The target surface covered by this binder is mostly helical and rich in nonpolar side chains, with some loop residues and a few charges. It belongs to Centromere protein X from Percomorphaceae, and the sequence shown may be one domain of that protein. The binder is a 67-residue minibinder with three helices.

Target sequence: MAESDIEVTFRKETVGKLISSFFKEDKSRLSVEATLLVAEMLKIFVQEATVRSQKQAECEDCDRVDIEHFEKILPQLLLDF

Starting binder: SLPIKIIDALKKFVKEYVSDNLRDKALSLLDTLKKLIEESDDPVEQETIAAAGLIIVWIMFVKSLNQ

Co-folded model of the target and the binder:
């Protein structure tokens, strides 16, 4: 239940810089709406990755989530999106 | 750090699941993100960069499946 309230906040300026750098788009040509949409997609991805990693750790009777749990859920996570 | 560990996990995924013609580009982008994380003093920026890595790998993976 607490996991459903996980808040993830990303900097819009950082998102914009990364989009421009990797897709060779001029940042001034990228719409505010597109940047906000990408930031929201990042938030959704991270929230889902966190939930699935926590469930994986629980299935393995681990007391804490570790990077190996993320590695195990990653292929299915990316197929589901 | 966790952001770095996430990038390294994404690199493992790319090596295993992304096609040869996209793999080098995906790994180069992830190495660039790793440098940006190492140069940043802001934990929120570092987390944002790592999360962007997830989207980039997802895009490359989907492109790989459609080849």
């Amino acid at each position: 239940m607490a996991e459903s309230d996980i808040e993830v906040t990303f900097r819009k300026e950082t998102v914009g810089k990364l989009i421009s750098s990797f897709f060779k788009e001029d940042k001034s040509r990228l719409s505010v709406e597109a940047t906000l949409l990408v930031a929201e997609m990042l938030k959704i991805f991270v929230q889902e990755a966190t939930v699935r990693s926590q469930k994986q750790a629980e299935c393995e009777d681990c007391d804490r989530v570790d990077i190996e749990h993320f590695e195990k859920i990653l292929p299915q996570l990316l197929l589901d999106f | 750090s966790l952001p770095i560990k996430i990038i390294d996990a994404l690199k493992k995924f790319v090596k295993e699941y992304v096609s040869d013609n996209l793999r080098d580009k995906a790994l180069s982008l992830l190495d660039t993100l790793k440098k940006l994380i190492e140069e940043s003093d802001d934990p929120v920026e570092q987390e944002t960069i790592a999360a962007a890595g997830l989207i980039i790998v997802w895009i490359m993976f989907v492109k790989s499946l459609n080849q």

All structures and outcomes here are computed, and no verdict rests on a measured affinity. Each mutant carries one edit to the incumbent, the best binder so far, and is compared with it.

## Position 49: methionine

Q: Can the I49→M mutant out-bind the starting design?

A: No, it is predicted to tie. The edit replaces a branched side chain on helix 3 with a flexible one of similar size. Neither binder can be placed reliably on the target, so there are no contacts to compare. The starting design remains the incumbent.

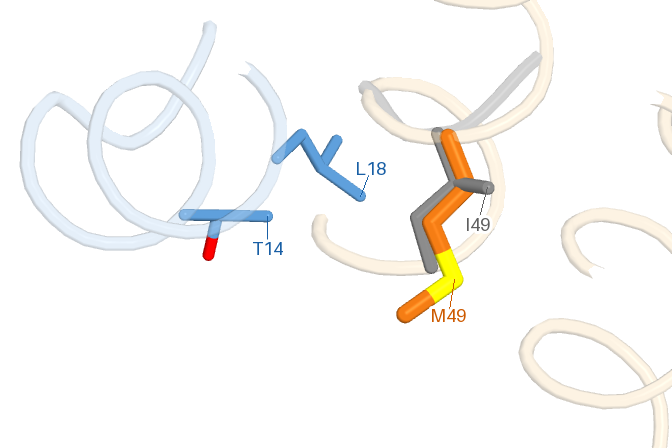
I49→M is shown with the old side chain in gray, the new one in orange and target T14 and L18 in blue. Throughout, dashed lines are the polar contacts of just the one model drawn; the text follows the consensus of the predictions, so the two can differ.

## Position 9: lysine

Q: Would A9→K make the binder better?

A: Probably not; it looks worse in the prediction. A small methyl group on helix 1 becomes a long, positively charged chain. The binder's placement is uncertain before and after, so contacts cannot explain the decline.

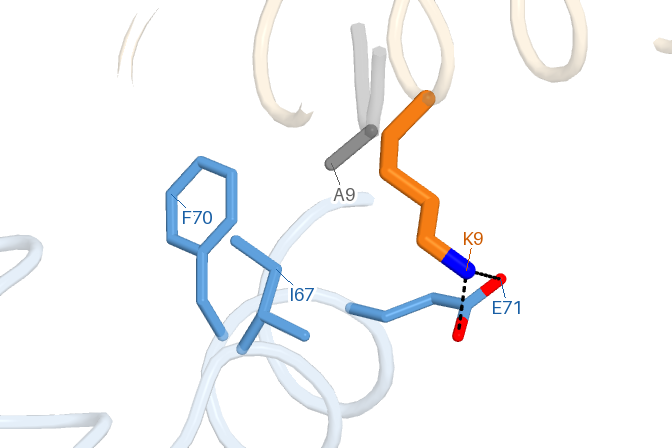
A9→K is shown beside target I67, F70 and E71.

## Position 58: methionine

Q: Is the W58→M mutant worth synthesizing if my goal is tighter binding?

A: No, it is expected to bind worse. Helix 3 gives up a broad aromatic ring and a hydrogen-bond donor. Either might matter, but without a dependable model of either complex that is only an inference. Tryptophan stays.

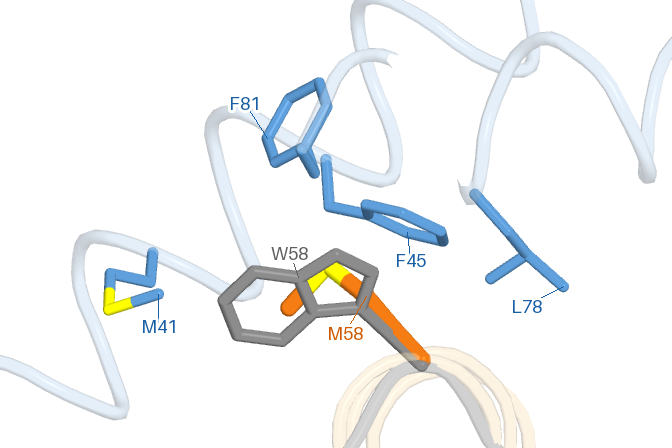
W58→M is shown among target M41, F45, L78 and F81.

## Position 55: phenylalanine

Q: Can the I55→F mutant out-bind the incumbent?

A: Yes, it is predicted to, by a wide margin. With isoleucine the binder has no well-defined placement. With phenylalanine it settles onto the target, the new ring on helix 3 lying against target I19, V38 and L42. The larger, flat side chain plausibly fills this hydrophobic patch well enough to anchor the helix. This mutant becomes the incumbent.

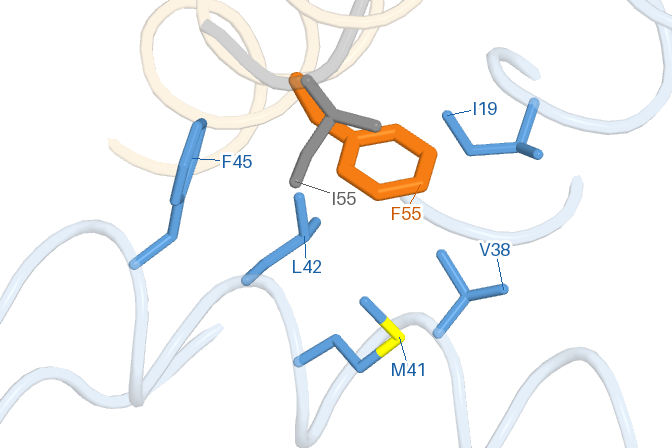
I55→F is shown among target I19, V38, M41, L42 and F45.

## Position 13: tyrosine

Q: Would F13→Y make the binder better?

A: Probably not; its predicted binding is far worse. Either ring on helix 1 meets target L74, P75 and L78. Elsewhere, binder F55 gains target F45, while binder I49 loses target L18. Tyrosine adds only a hydroxyl, so a likely cost is burying a polar group against a nonpolar patch with no hydrogen bond in return.

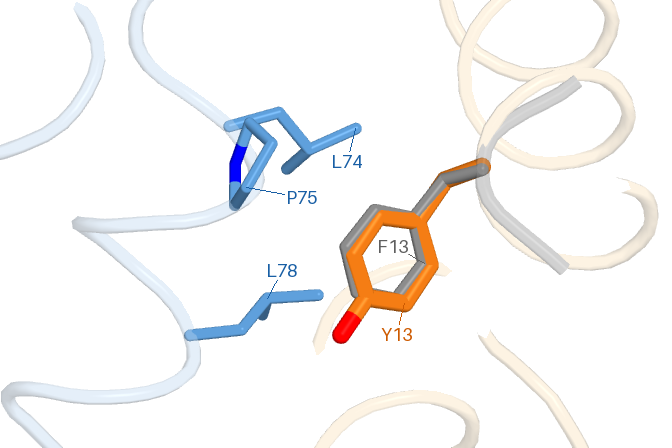
F13→Y is shown beside target L74, P75 and L78.

## Position 65: proline

Q: Is the L65→P mutant worth making for tighter binding?

A: No, it is predicted to bind worse. Leucine, near the end of helix 3, only grazes target L79, and proline keeps no lasting contact. Binder V62 picks up target L78 and binder K63 hydrogen-bonds to the backbone of target F81, but binder I59 loses target F22. Proline lacks the backbone NH that helices use, so it may distort this last turn.

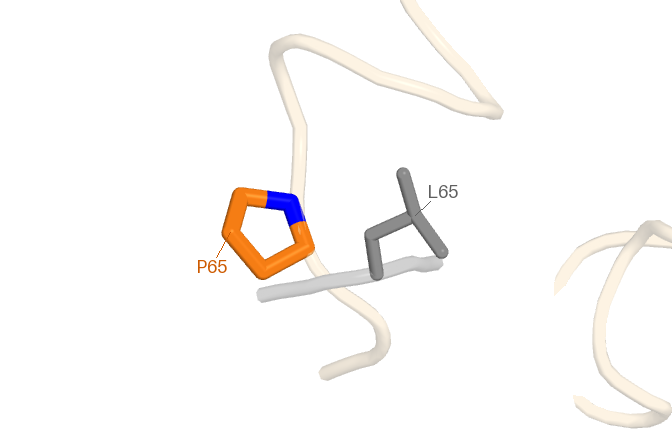
L65→P is shown with the old binder overlaid on the new pose, and no target residue near enough to draw.

## Position 12: phenylalanine

Q: Can the K12→F mutant out-bind the incumbent?

A: No, it falls far short in the prediction. The lysine on helix 1 forms a salt bridge with target E71, which an uncharged ring cannot do, and the mutant has no reliable placement at all. The charge pair may help hold helix 1 in register.

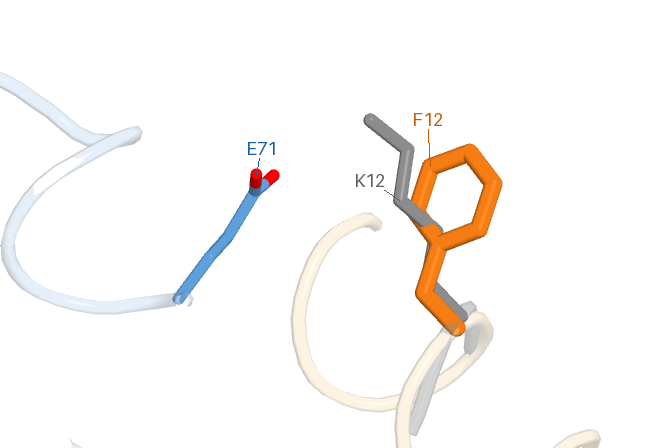
K12→F is shown beside target E71.

## Position 33: methionine

Q: Would L33→M make the binder better?

A: Probably not; modelled binding looks unchanged. Leucine on helix 2 rests against target L18, whereas methionine finds no consistent partner. Meanwhile, binder F55 gains target F45. The lost contact seems either minor or offset, and the incumbent keeps its leucine.

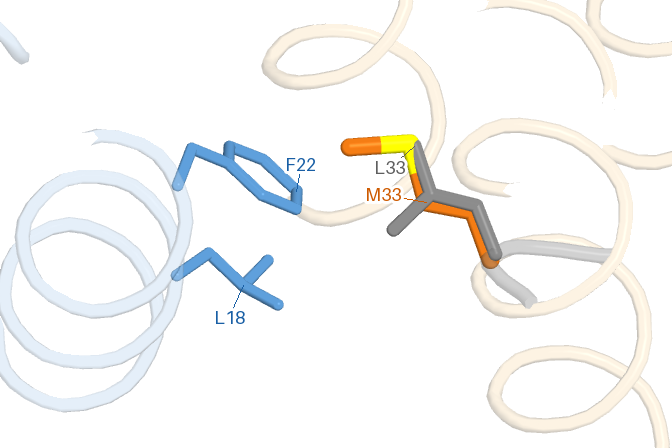
L33→M is shown near target L18 and F22.

## Position 6: methionine

Q: Is the I6→M mutant worth synthesizing for a tighter hold?

A: Probably not; predicted binding is about the same. Both side chains on helix 1 just brush target I67 and F70, suggesting a peripheral position. New packing elsewhere, of binder K12, V44 and F55 against target E71, F10 and F45 respectively, brings no clear benefit. The edit is not kept.

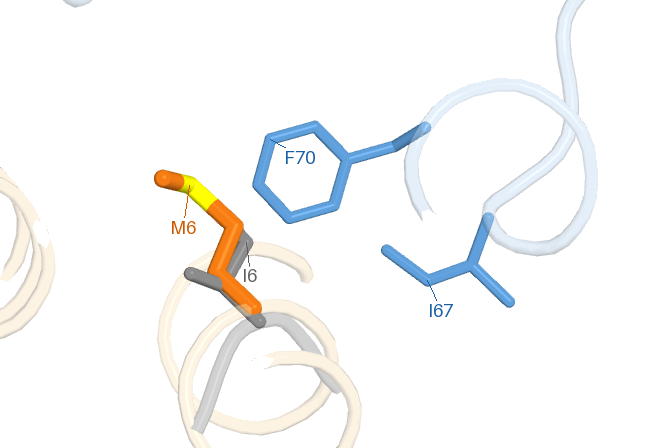
I6→M is shown near target I67 and F70.

## Position 9: valine

Q: Can the A9→V mutant out-bind the incumbent?

A: No, the prediction is a tie. Alanine and valine both nestle against target I67, F70 and E71. Binder K12 adds packing with target E71, and binder F55 with target F45. The site appears to accept a slightly larger nonpolar group without rewarding it, so alanine stays.

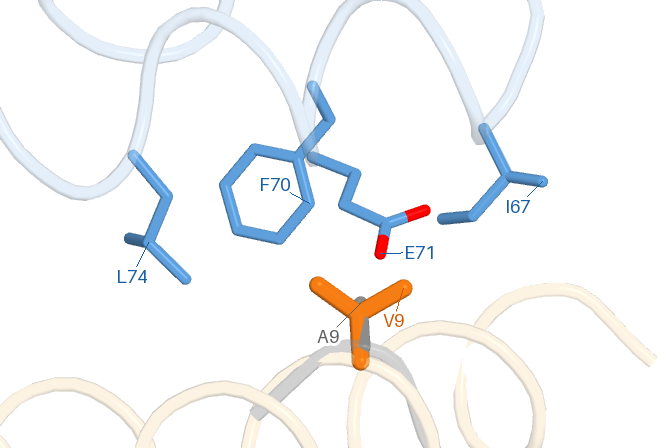
A9→V is shown among target I67, F70, E71 and L74.

## Position 52: valine

Q: Would A52→V make the binder better?

A: Probably, yes; predicted binding improves. Alanine on helix 3 reaches only target L18, while valine reaches target V15 as well. Binder V44 also gains target F10, although binder I59 loses target F22. Valine's extra methyl groups likely fill spare hydrophobic space. The new incumbent carries this edit alongside I55→F.

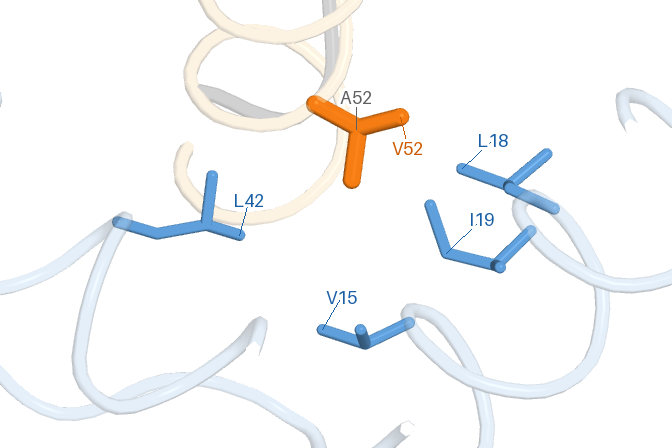
A52→V is shown among target V15, L18, I19 and L42.

## Position 29: alanine

Q: Is the L29→A mutant worth synthesizing if I want tighter binding?

A: Yes, likely worth it, as it is predicted to bind better. Alanine on helix 2 keeps leucine's contact with target F22, and binder K25 now meets that ring too. The smaller, helix-friendly residue may let helix 2 sit more comfortably against it. The edit joins the incumbent.

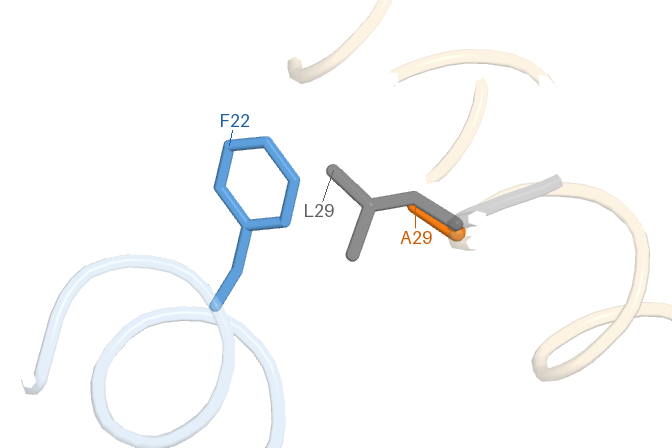
L29→A is shown beside target F22.

## Position 52: tyrosine

Q: Can the V52→Y mutant out-bind the incumbent?

A: No, it is predicted to fall short. Valine touches target V15 and L18, whereas tyrosine leaves V15 and spreads across target L18, I19, F22 and L42. Binder E45 gains target T14, but binder K25, L33 and T48 lose their packing with target F22, L18 and R11 respectively. The ring seems to displace its neighbours at a site better suited to a medium-sized side chain.

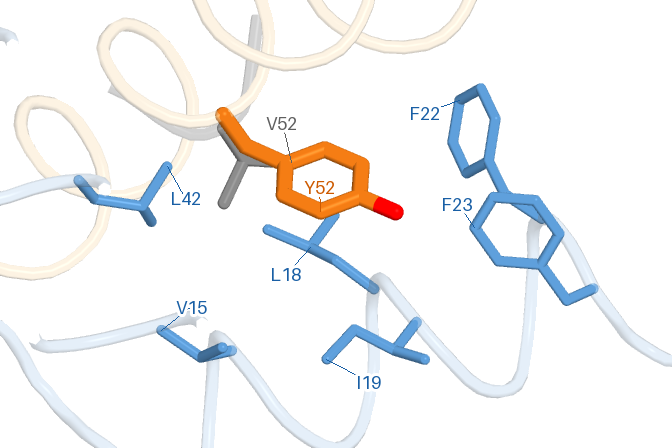
V52→Y is shown among target V15, L18, I19, F22, F23 and L42.

## Position 6: tyrosine

Q: Would I6→Y make the binder better?

A: Probably not; computed binding looks unchanged. Tyrosine turns a glancing contact with target I67 and F70 into fuller packing, and binder L10 also reaches target F70. As with methionine, added contact brings no clear advantage, which fits a tolerant position at the rim. Isoleucine stays.

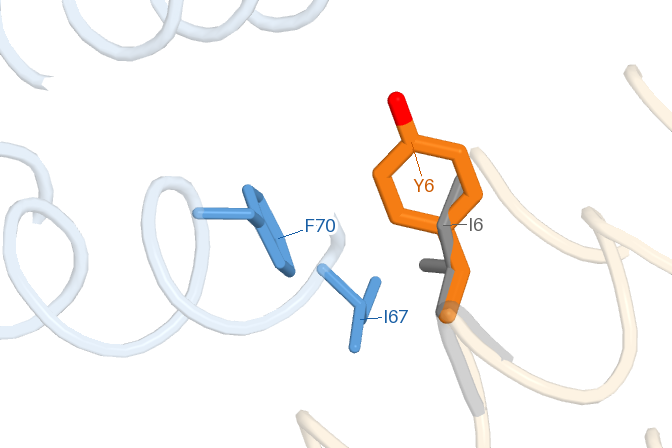
I6→Y is shown beside target I67 and F70.

## Position 49: tryptophan

Q: Is the I49→W mutant worth making if tighter binding is the goal?

A: No, it is expected to bind much worse. Tryptophan retains isoleucine's contact with target L18 and adds target T14. However, binder T48 loses its hydrogen bond to the backbone of target R11, and binder K25 and L33 part from target F22 and L18. The bulky, rigid ring may wedge the surfaces apart.

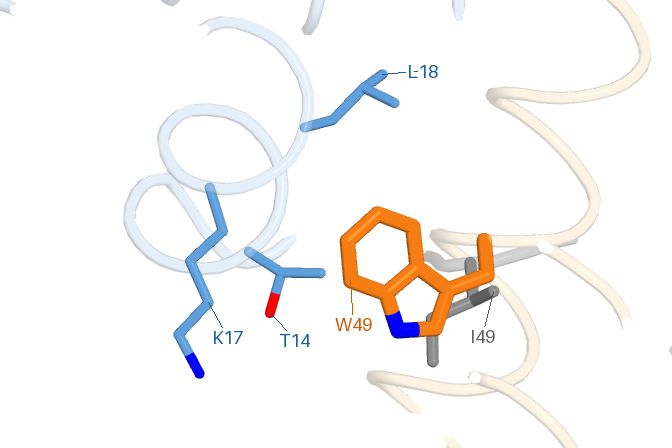
I49→W is shown near target T14, K17 and L18.

## Position 48: methionine

Q: Can the T48→M mutant out-bind the incumbent?

A: No, its modelled binding falls far short. Threonine on helix 3 sits against target F10, R11 and T14 and hydrogen-bonds to the R11 backbone. Methionine loses that bond and lies against target F10, V15 and L42. Target R11 also loses its salt bridge with binder D42 and its packing with binder V44. The short polar residue appears to organize this whole corner of the interface.

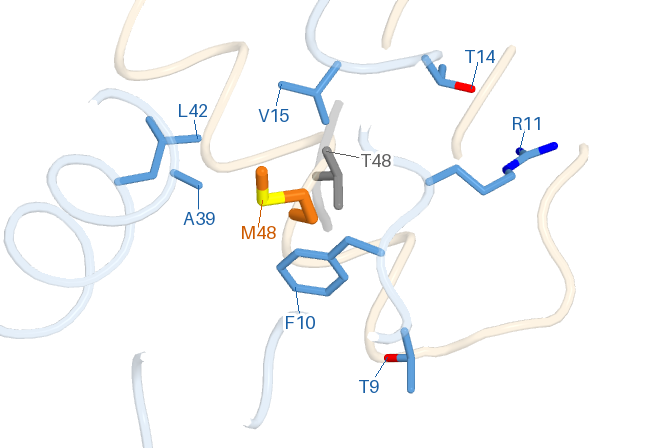
T48→M is shown with target residues including F10, R11, T14, V15 and L42.

## Position 65: phenylalanine

Q: Would L65→F make the binder better?

A: Probably not; the prediction is worse. Phenylalanine presses against target L79, which leucine only skims, while binder K25 loses target F22 some distance away. These contacts do not clearly explain the decline, but leucine fares better here than either phenylalanine or proline.

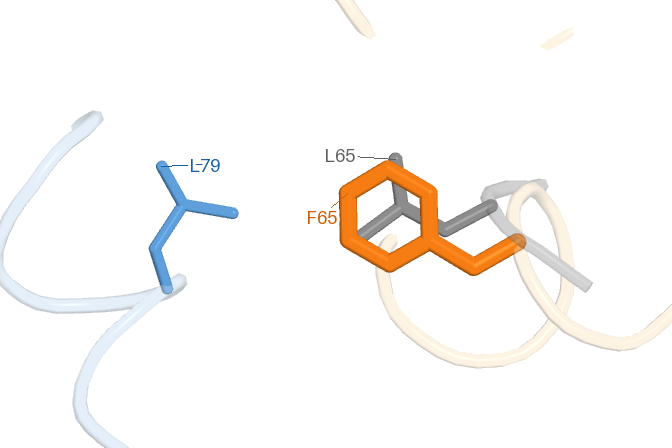
L65→F is shown beside target L79.

## Position 54: serine

Q: Is the L54→S mutant worth synthesizing for tighter binding?

A: No, it is predicted to bind worse. Serine on helix 3 touches target F45, as leucine does. Binder T32 and L33 gain target F22, but binder L10, K25 and W58 lose target L74, F22 and M41 respectively. Leucine's nonpolar bulk may support the surrounding packing in a way that small, polar serine cannot.

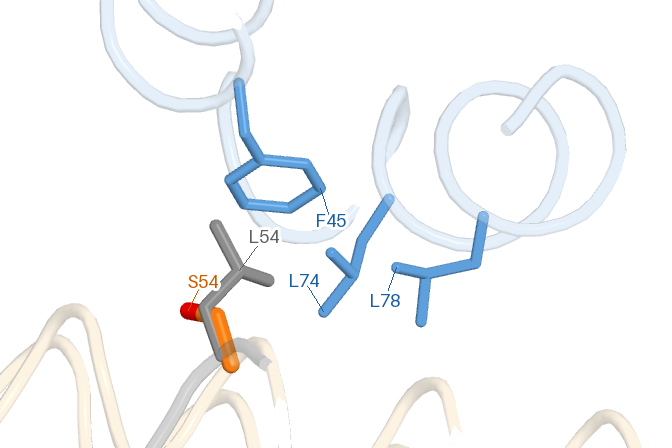
L54→S is shown near target F45, L74 and L78.

## Position 9: phenylalanine

Q: Can the A9→F mutant out-bind the incumbent?

A: No, it is predicted to fall far behind. The ring keeps alanine's contacts with target F70 and E71 but trades target I67 for L74. Binder L10, A51 and W58 lose target L74, L42 and M41 respectively. A site that tolerates valine apparently lacks room for a ring, and crowding could also account for the lysine result.

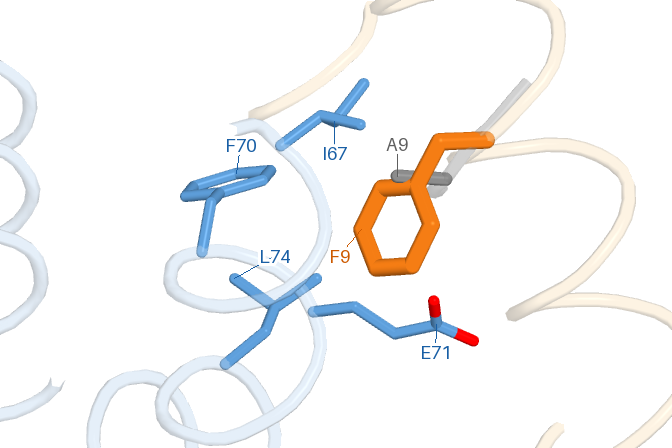
A9→F is shown among target I67, F70, E71 and L74.

## What this target wants

The best design overall carries L29→A, A52→V and I55→F. It is predicted to bind far better than the start, with a confidently modelled interface.

Final binder: SLPIKIIDALKKFVKEYVSDNLRDKALSALDTLKKLIEESDDPVEQETIAAVGLFIVWIMFVKSLNQ

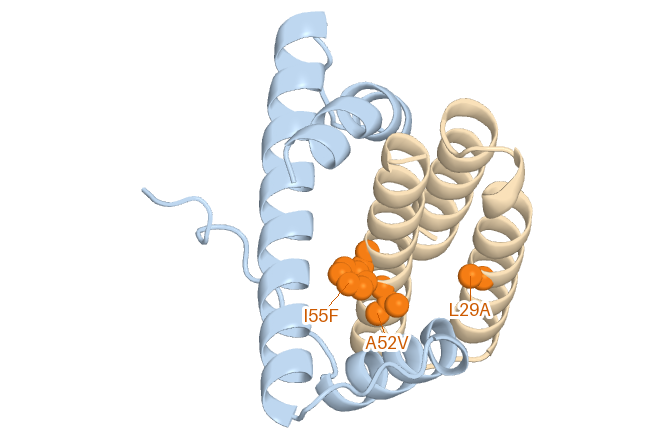
The final complex is shown with the target in pale blue, the binder in pale orange and the side chains from L29→A, A52→V and I55→F as orange spheres.

The predictions favor a hydrophobic face on helix 3, with each side chain sized to its site. Binder position 55 prefers phenylalanine, which in the final design meets target I19, V38, M41 and L42. Position 52 prefers valine to alanine or tyrosine, and position 54 prefers leucine to serine. Binder W58 spans target M41, F45, L78 and F81 and hydrogen-bonds to the L78 backbone, which may be why methionine substitutes poorly.

On the other helices, they favor small residues at binder positions 9 and 29, facing target F70 and F22 respectively, and phenylalanine at position 13 against target L74, P75 and L78. They also favor keeping the polar links around this core: binder K12 with target E71, and binder T48 with the backbone of target R11, whose side chain pairs with binder D42.

Binder positions 6 and 33 tolerate the replacements tried. The edits to avoid, according to the predictions, are large rings at positions 9, 49 and 52, lysine at 9, an added hydroxyl at 13, nonpolar replacements at 12 and 48, and proline or phenylalanine at 65. Extra bulk is favored where it appears to fill open space while leaving the neighbouring interactions largely in place.